The target was a MIP18 family-like domain-containing protein from Lactobacillales.

Target sequence: MRDDIKLNVRAKAISDQLVDQLETVYDTEIGLDIYNLGLIYEINLDADGHCKIITTFTEIACGCMDTVPNDIINALTQIDGINKVSVEVVWTPKWEVTRISRIGRAELGIAVR

Starting minibinder sequence: SRDNREERELLREMFRLARENEASFVREFPTREGAYILRYEGAAEHVAEEVERELDRLAERLREAYRRMDRRQ

The predicted pose of the binder on its target:
């Protein structure tokens, strides 16, 4: 799990499954999964199986906002122990291109210094 | 689709209004298996009542759009 994503203890315990599922969710306008794009800020799992994920987008009201939240919900509910998912979209802190992972930059052909 | 375009337009209107007035807002939209929560942080300590009412109207229209999209799935 990336060091820049905040996790509670329950979410840490399933971090590999969270990464696997989040890597299936794409911003189709950019062509990269939201995990490597750096759109995920926090993931919290409570004792009742309710997962709250705090995410952002690369710009306000981008075209991906009409599909990505549902895709996140569908992906995470496939994990044993998650039965309800809330997706919170925030704009603070502002996303910056430096949040794109090394793998993501290689996929997009971006040199970030 | 027409519902996806309406959703995008409503989102843009809500965020434009909030940004222009530096108005913070939080609105929750239930879904079949969870919720979609929009949070915008603005700098204004006080927000005009007219702005709050317009955000509520836009959010209600968006809520209706999400309900229509859920029924089609």
């Amino acid at each position: 799990m990336r060091d820049d994503i905040k996790l509670n203890v329950r979410a840490k315990a399933i971090s590999d499954q969270l990464v696997d599922q989040l890597e299936t969710v794409y911003d189709t306008e950019i062509g990269l999964d939201i995990y490597n794009l750096g759109l995920i800020y926090e993931i919290n799992l409570d004792a009742d199986g309710h997962c709250k994920i705090i995410t952002t987008f690369t710009e306000i009201a981008c075209g991906c906002m009409d599909t990505v939240p549902n895709d996140i919900i569908n992906a995470l509910t496939q994990i044993d122990g998650i039965n309800k998912v809330s997706v919170e979209v925030v704009w603070t802190p502002k996303w910056e291109v430096t949040r794109i992972s090394r793998i993501g930059r290689a996929e997009l052909g971006i040199a970030v210094r | 689709s027409r519902d996806n375009r309406e959703e995008r337009e409503l989102l843009r209107e809500m965020f434009r209004l909030a940004r222009e007035n530096e108005a913070s807002f939080v609105r929750e939209f239930p879904t079949r298996e969870g919720a979609y929560i929009l949070r915008y942080e603005g700098a204004a300590e006080h927000v005009a009542e007219e702005v709050e009412r317009e955000l509520d109207r836009l959010a209600e229209r968006l809520r209706e759009a999400y309900r229509r999209m859920d029924r089609r799935q």

All structures and binding effects described here were predicted by computer, not measured in a laboratory.

Trial 1 made the change A35->V in the binder's second strand, and the modelled interface held steady. Valine kept alanine's backbone hydrogen bonds with target V85 and V87 and added packing against target S86, while binder E33 lost its backbone bond to V85. The starting design remained the template, the best design so far and the basis for the next trial.

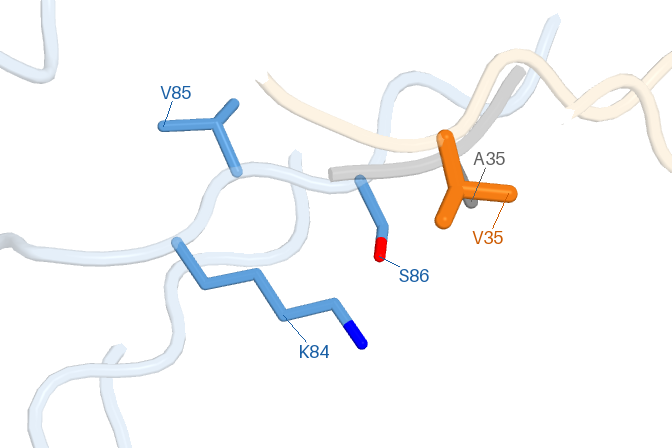
A35->V near target K84, V85 and S86, with the old side chain gray, the new one orange and target residues blue. In every panel, a dashed line is a polar contact in that particular model; the description keeps to bonds found in a majority of the models.

Trial 2, R19->I in the first helix, left the modelled interface about as good as before. Arginine had only grazed target I60, whereas isoleucine packed against it. Pairing two hydrophobic side chains brought no clear benefit here, and the change was dropped.

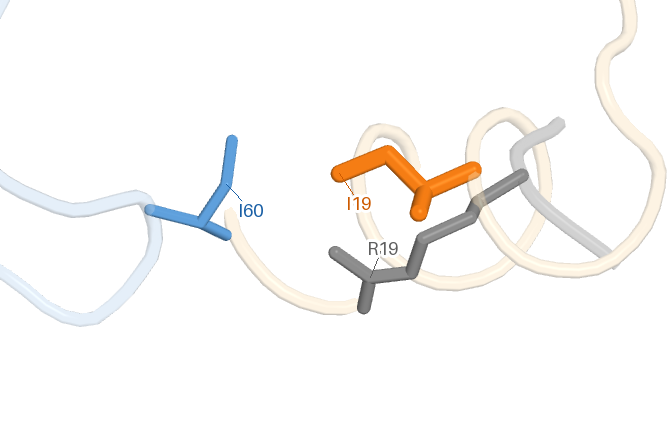
R19->I beside target I60.

With F15->R + R19->Y + L38->F in trial 3, the modelled interface deteriorated. In the template, binder F15 lay against target I60 and W91, and binder L38, on the second strand, against target V89. The variant could not be placed reliably. A charge in that hydrophobic patch or extra bulk beside it may have been responsible, but no change was isolated.

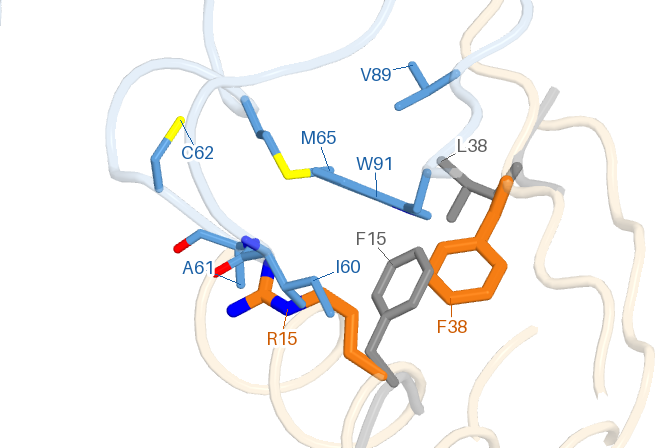
F15->R + L38->F laid onto the template's pose, near target I60, M65, V89 and W91.

Trial 4 tested F15->N + R19->M, and the modelled interface again deteriorated. No dependable binding arrangement emerged. Since position 19 had already tolerated a hydrophobic residue, the likelier cause was the small, polar asparagine, a poor substitute for a ring covering target I60 and W91.

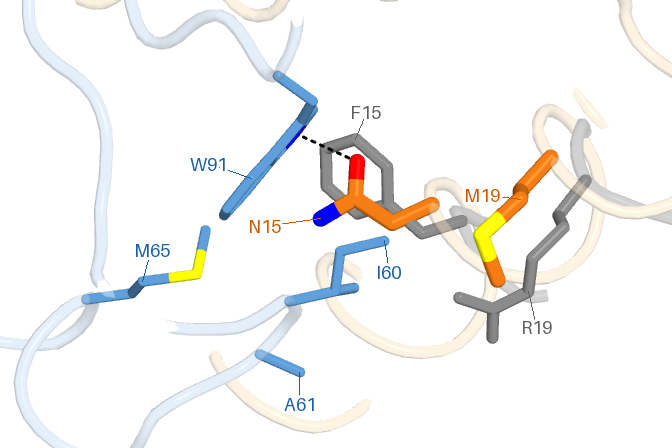
F15->N + R19->M near target I60, A61, M65 and W91.

Trial 5 introduced Y36->I in the second strand, and the modelled interface improved greatly. Tyrosine had touched target P69 and V89; isoleucine kept only P69. In the first helix, binder R8, F15 and R19 gained packing on target D66, M65 and I60, respectively, while binder R12 lost its packing on target A61 and binder E7 no longer sat against the like-charged D66. The smaller, strand-favoring isoleucine may have let the whole binder settle better. This variant became the template.

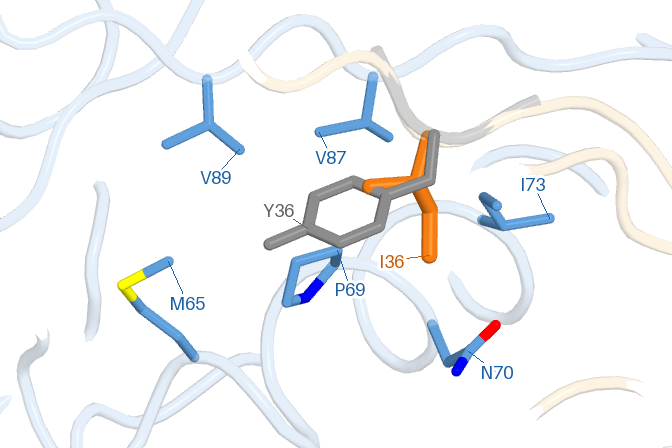
Y36->I among target M65, P69, I73 and V89.

Trial 6 combined N4->I + E7->Q + R19->K, all in the first helix, with no appreciable effect on the modelled interface. Binder I4 and Q7 turned faint contacts with target D66 into packing, and Q7 hydrogen-bonded to its backbone. Lysine, however, gave up most of arginine's contact with target I60. Gains and losses may have cancelled, and the template stood.

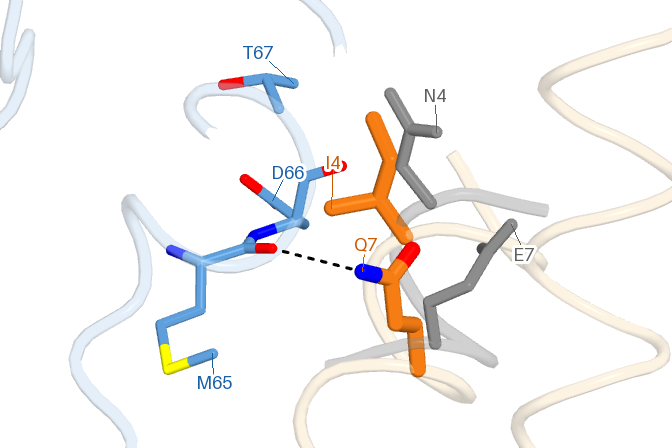
N4->I + E7->Q near target M65, D66 and T67.

After L38->S in trial 7, the modelled interface deteriorated sharply. Leucine had rested on target V89, which the short, polar serine scarcely reached. Binder E33 and E41 also lost packing on target T77 and T92, respectively. Because this change came alone, it was good evidence that this strand position needed hydrophobic bulk.

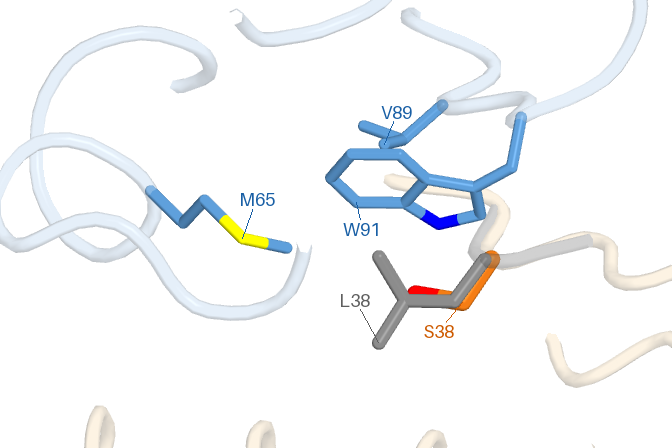
L38->S near target M65, V89 and W91.

Trial 8, L38->K + R39->M, also caused a large deterioration in the modelled interface, and the binder's placement became uncertain. Lysine put a charge where leucine had met target V89, and methionine could not replace the salt bridge between binder R39 and target E88. Either change could have done the damage.

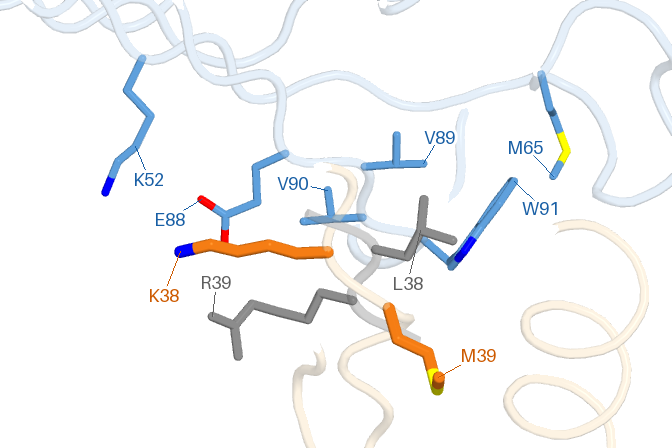
L38->K + R39->M near target E88, V89, V90 and W91.

In trial 9, E33->G in the loop before the second strand improved the modelled interface. The template's glutamate had packed against target T77 and hydrogen-bonded to it; glycine retained only the backbone bond to target V85. The contacts did not explain the gain, though shedding a charge or easing loop strain might have helped. G33 was carried forward.

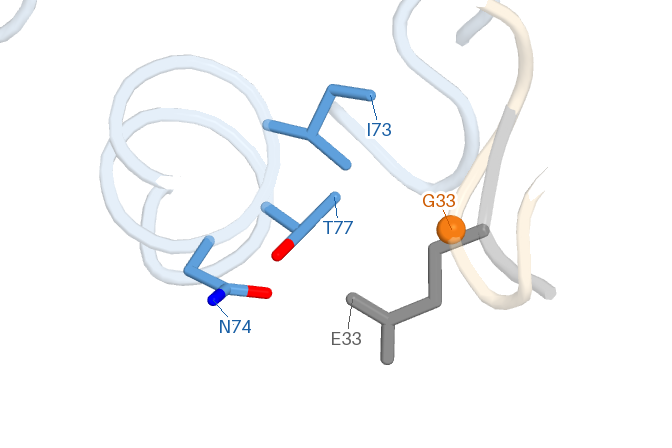
E33->G near target I73, N74 and T77.

Trial 10 tried G33->N + A35->L, and the modelled interface was essentially unchanged. The backbone bonds to target V85 and V87 persisted, and leucine reached target S86, as valine had, again without evident benefit. Tolerance of asparagine suggested that position 33 did not strictly require glycine's flexibility. Neither change was kept.

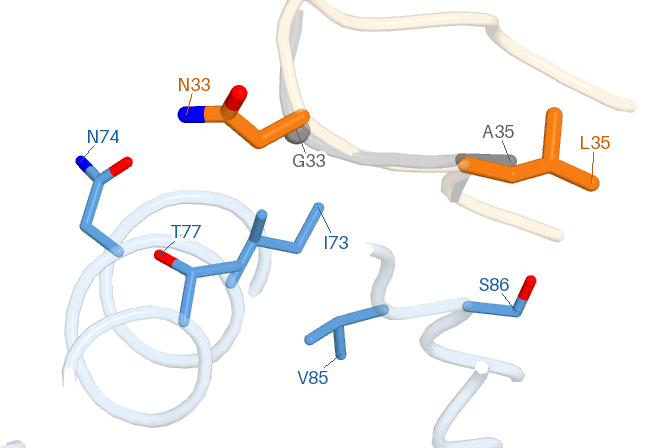
G33->N + A35->L near target T77, V85 and S86.

Under N4->D + R12->K + E41->R in trial 11, the modelled interface deteriorated. Binder N4 had packed on target D66, and aspartate now set one negative charge near another. Lysine at 12 made firmer contact with target A61, and binder E7 with D66, but loop residue 41 largely withdrew from target T92. Repulsion was a plausible cause, though it was not tested separately.

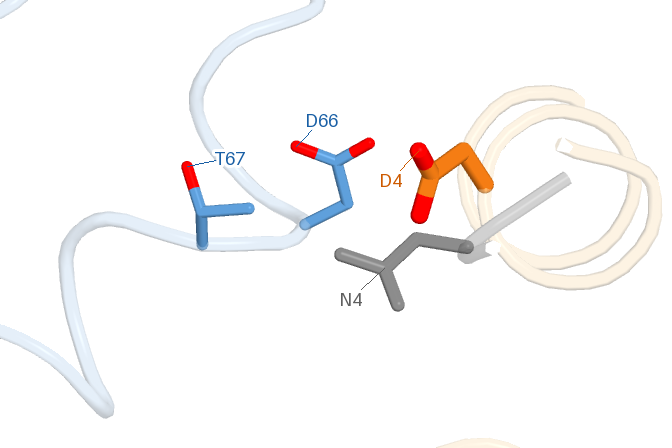
N4->D beside target D66 and T67.

Trial 12 paired L11->S + T31->V, and the modelled interface improved. Serine in the first helix surrendered most of leucine's contact with target M65, while loop residue 31 still only skimmed target N70 and I73. Elsewhere, binder F15 gained target V89 and binder Y40 gained target W91, as binder N4 and E41 lost their packing on target D66 and T92. A shift toward aromatic packing may have outweighed those losses. Both changes entered the template.

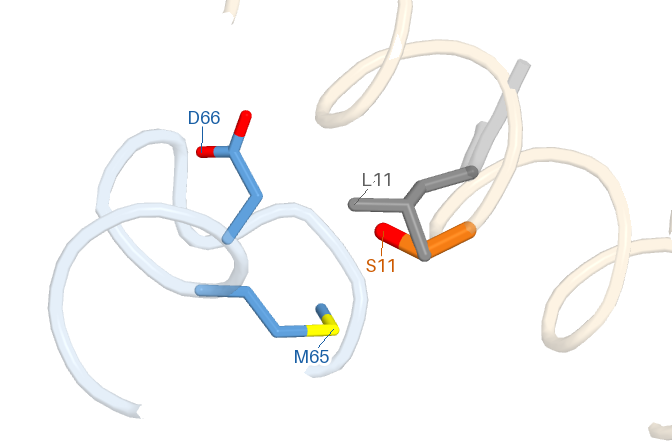
L11->S near target M65 and D66.

Trial 13, N4->Y + F15->W, made little difference to the modelled interface. Tyrosine reached target T67, where asparagine had lacked a stable partner. Tryptophan kept phenylalanine's contacts with target I60, V89 and W91 but not M65, and binder R12 lost its packing on target A61. A larger aromatic ring thus seemed acceptable at 15, but the template stayed as it was.

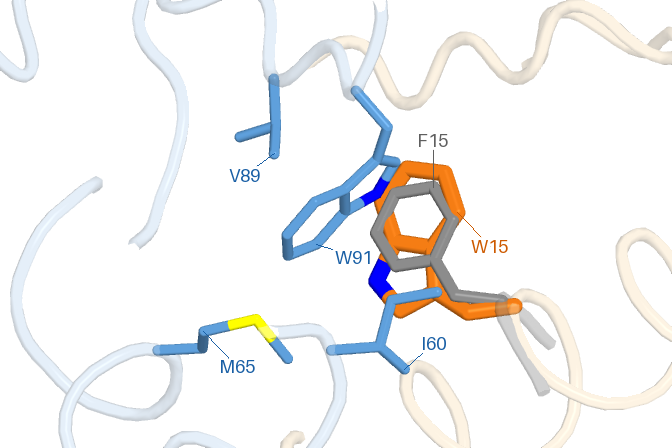
F15->W among target I60, M65, V89 and W91.

Trial 14 brought in E7->I + R12->E + E49->P and improved the modelled interface. Position 7, previously without a lasting contact, packed on target D66, as did binder N4 once more. Position 12 moved from target A61 and M65 to I60 and A61. Position 49, in the second helix, had no consistent partner before or after. An uncharged neighbor may have suited the acidic D66, but the credit could not be divided. All three changes were carried forward.

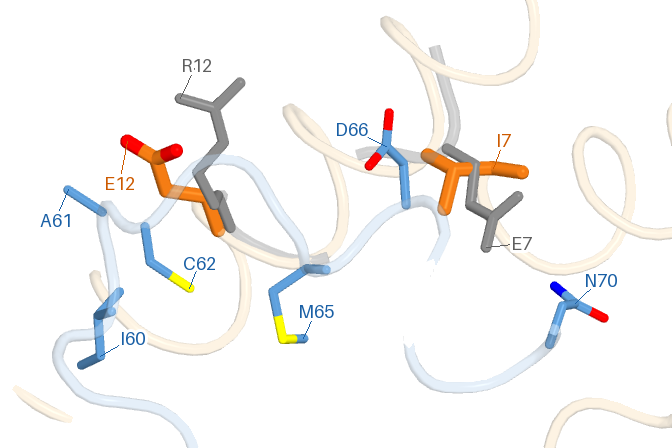
E7->I + R12->E near target I60, A61, M65 and D66.

With Y40->F + E41->N + M69->I in trial 15, the modelled interface neither improved nor deteriorated appreciably. Phenylalanine lay against target W91 as tyrosine had, suggesting that the hydroxyl was dispensable. Asparagine turned a faint contact with target T92 into a hydrogen bond, while binder position 69 lost its slight touch on target D66 and N70. The template was retained.

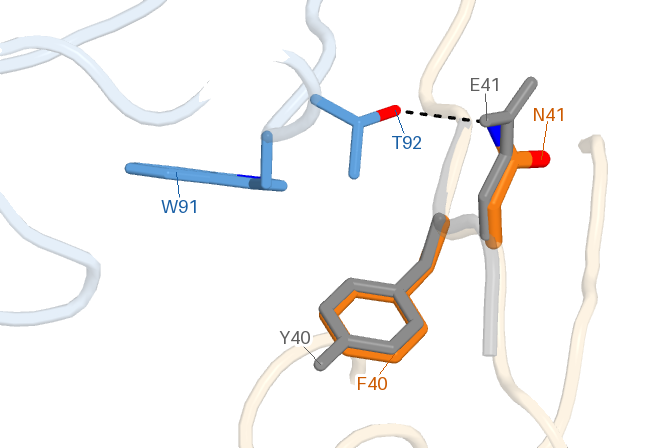
Y40->F + E41->N beside target W91 and T92.

Trial 16 made R19->S + I37->L + Y66->E, and the modelled interface deteriorated severely. Leucine preserved isoleucine's backbone bonds to target V87 and V89 and its packing on target E88. Serine lost target I60, glutamate in the second helix lost tyrosine's light contact with target M65 and N70, and binder F15 slipped off V89. Poorer hydrophobic coverage or a less stable binder fold could have contributed.

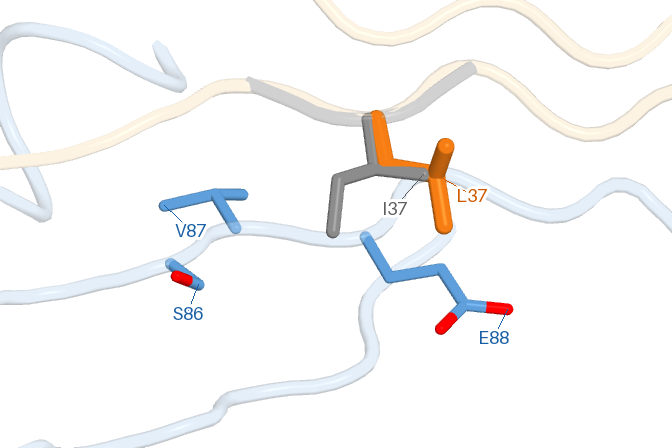
I37->L alongside target S86, V87 and E88.

In trial 17, R8->K + F15->V + G34->Y led to a steep deterioration of the modelled interface. Valine kept only target W91 from phenylalanine's patch, giving up I60, M65 and V89. Lysine held target G63 but lost D66. Tyrosine spread over target I73, T77, K84 and V85, where glycine had made little contact, yet neighboring binder G33 lost its backbone bond to V85. The added packing, including some by binder A35 and L38, apparently could not compensate.

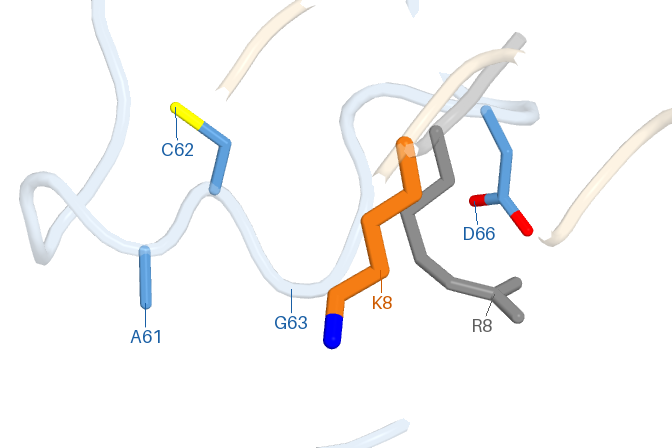
R8->K near target A61, C62, G63 and D66.

Trial 18, R32->I, left the modelled interface level with the template's. Both side chains merely brushed target I73 from the loop, so the added hydrophobicity probably had little to act on. The change was not adopted.

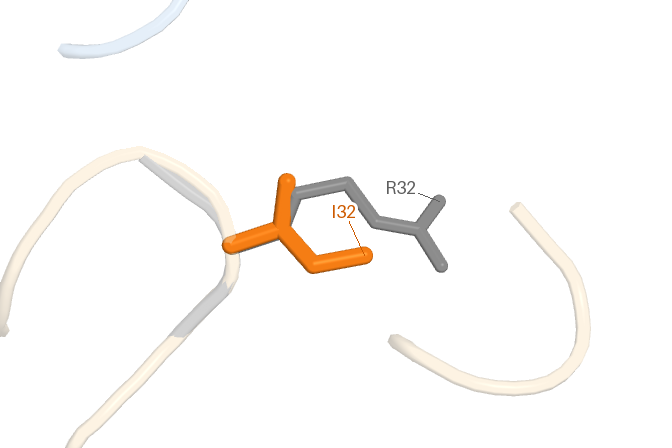
R32->I, with no target residue close enough to be drawn.

The best design overall came from trial 14, and its modelled interface was confidently predicted and greatly improved over the start. It carried E7->I + L11->S + R12->E + T31->V + E33->G + Y36->I + E49->P.

Final sequence: SRDNREIRELSEEMFRLARENEASFVREFPVRGGAIILRYEGAAEHVAPEVERELDRLAERLREAYRRMDRRQ

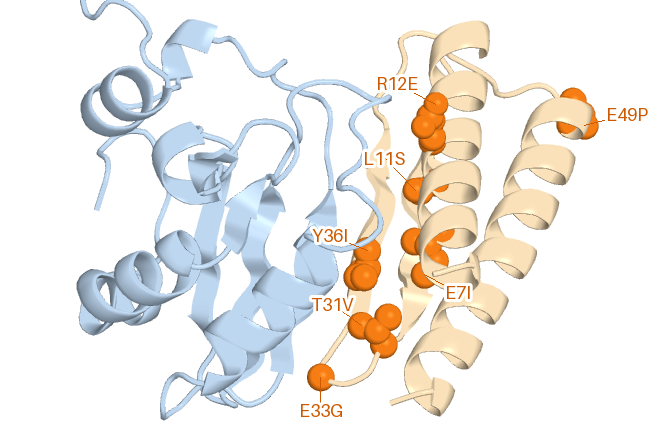
The final complex, with the target pale blue, the binder pale orange and side chains that differ from the start as orange spheres.

The predictions favored a binder that paired its backbone with target V85, V87 and V89 through positions 33, 35, 37 and 39, and covered the adjoining hydrophobic surface. The clearest side-chain preferences were isoleucine over tyrosine at 36, against target P69; leucine over serine at 38, against target V89; and glycine over glutamate at 33. Combined changes also pointed to an aromatic ring at 15, over target I60, M65, V89 and W91, and uncharged residues at 4 and 7 beside target D66. Binder R39 supplied a salt bridge to target E88, and a ring at 40 met target W91.

The predictions disfavored variants with small or charged residues at 15 or 38, or an added negative charge near target D66. Extra hydrophobicity at 19, 32 or 35 offered no clear predicted gain, so a new contact alone was a poor reason to keep a change.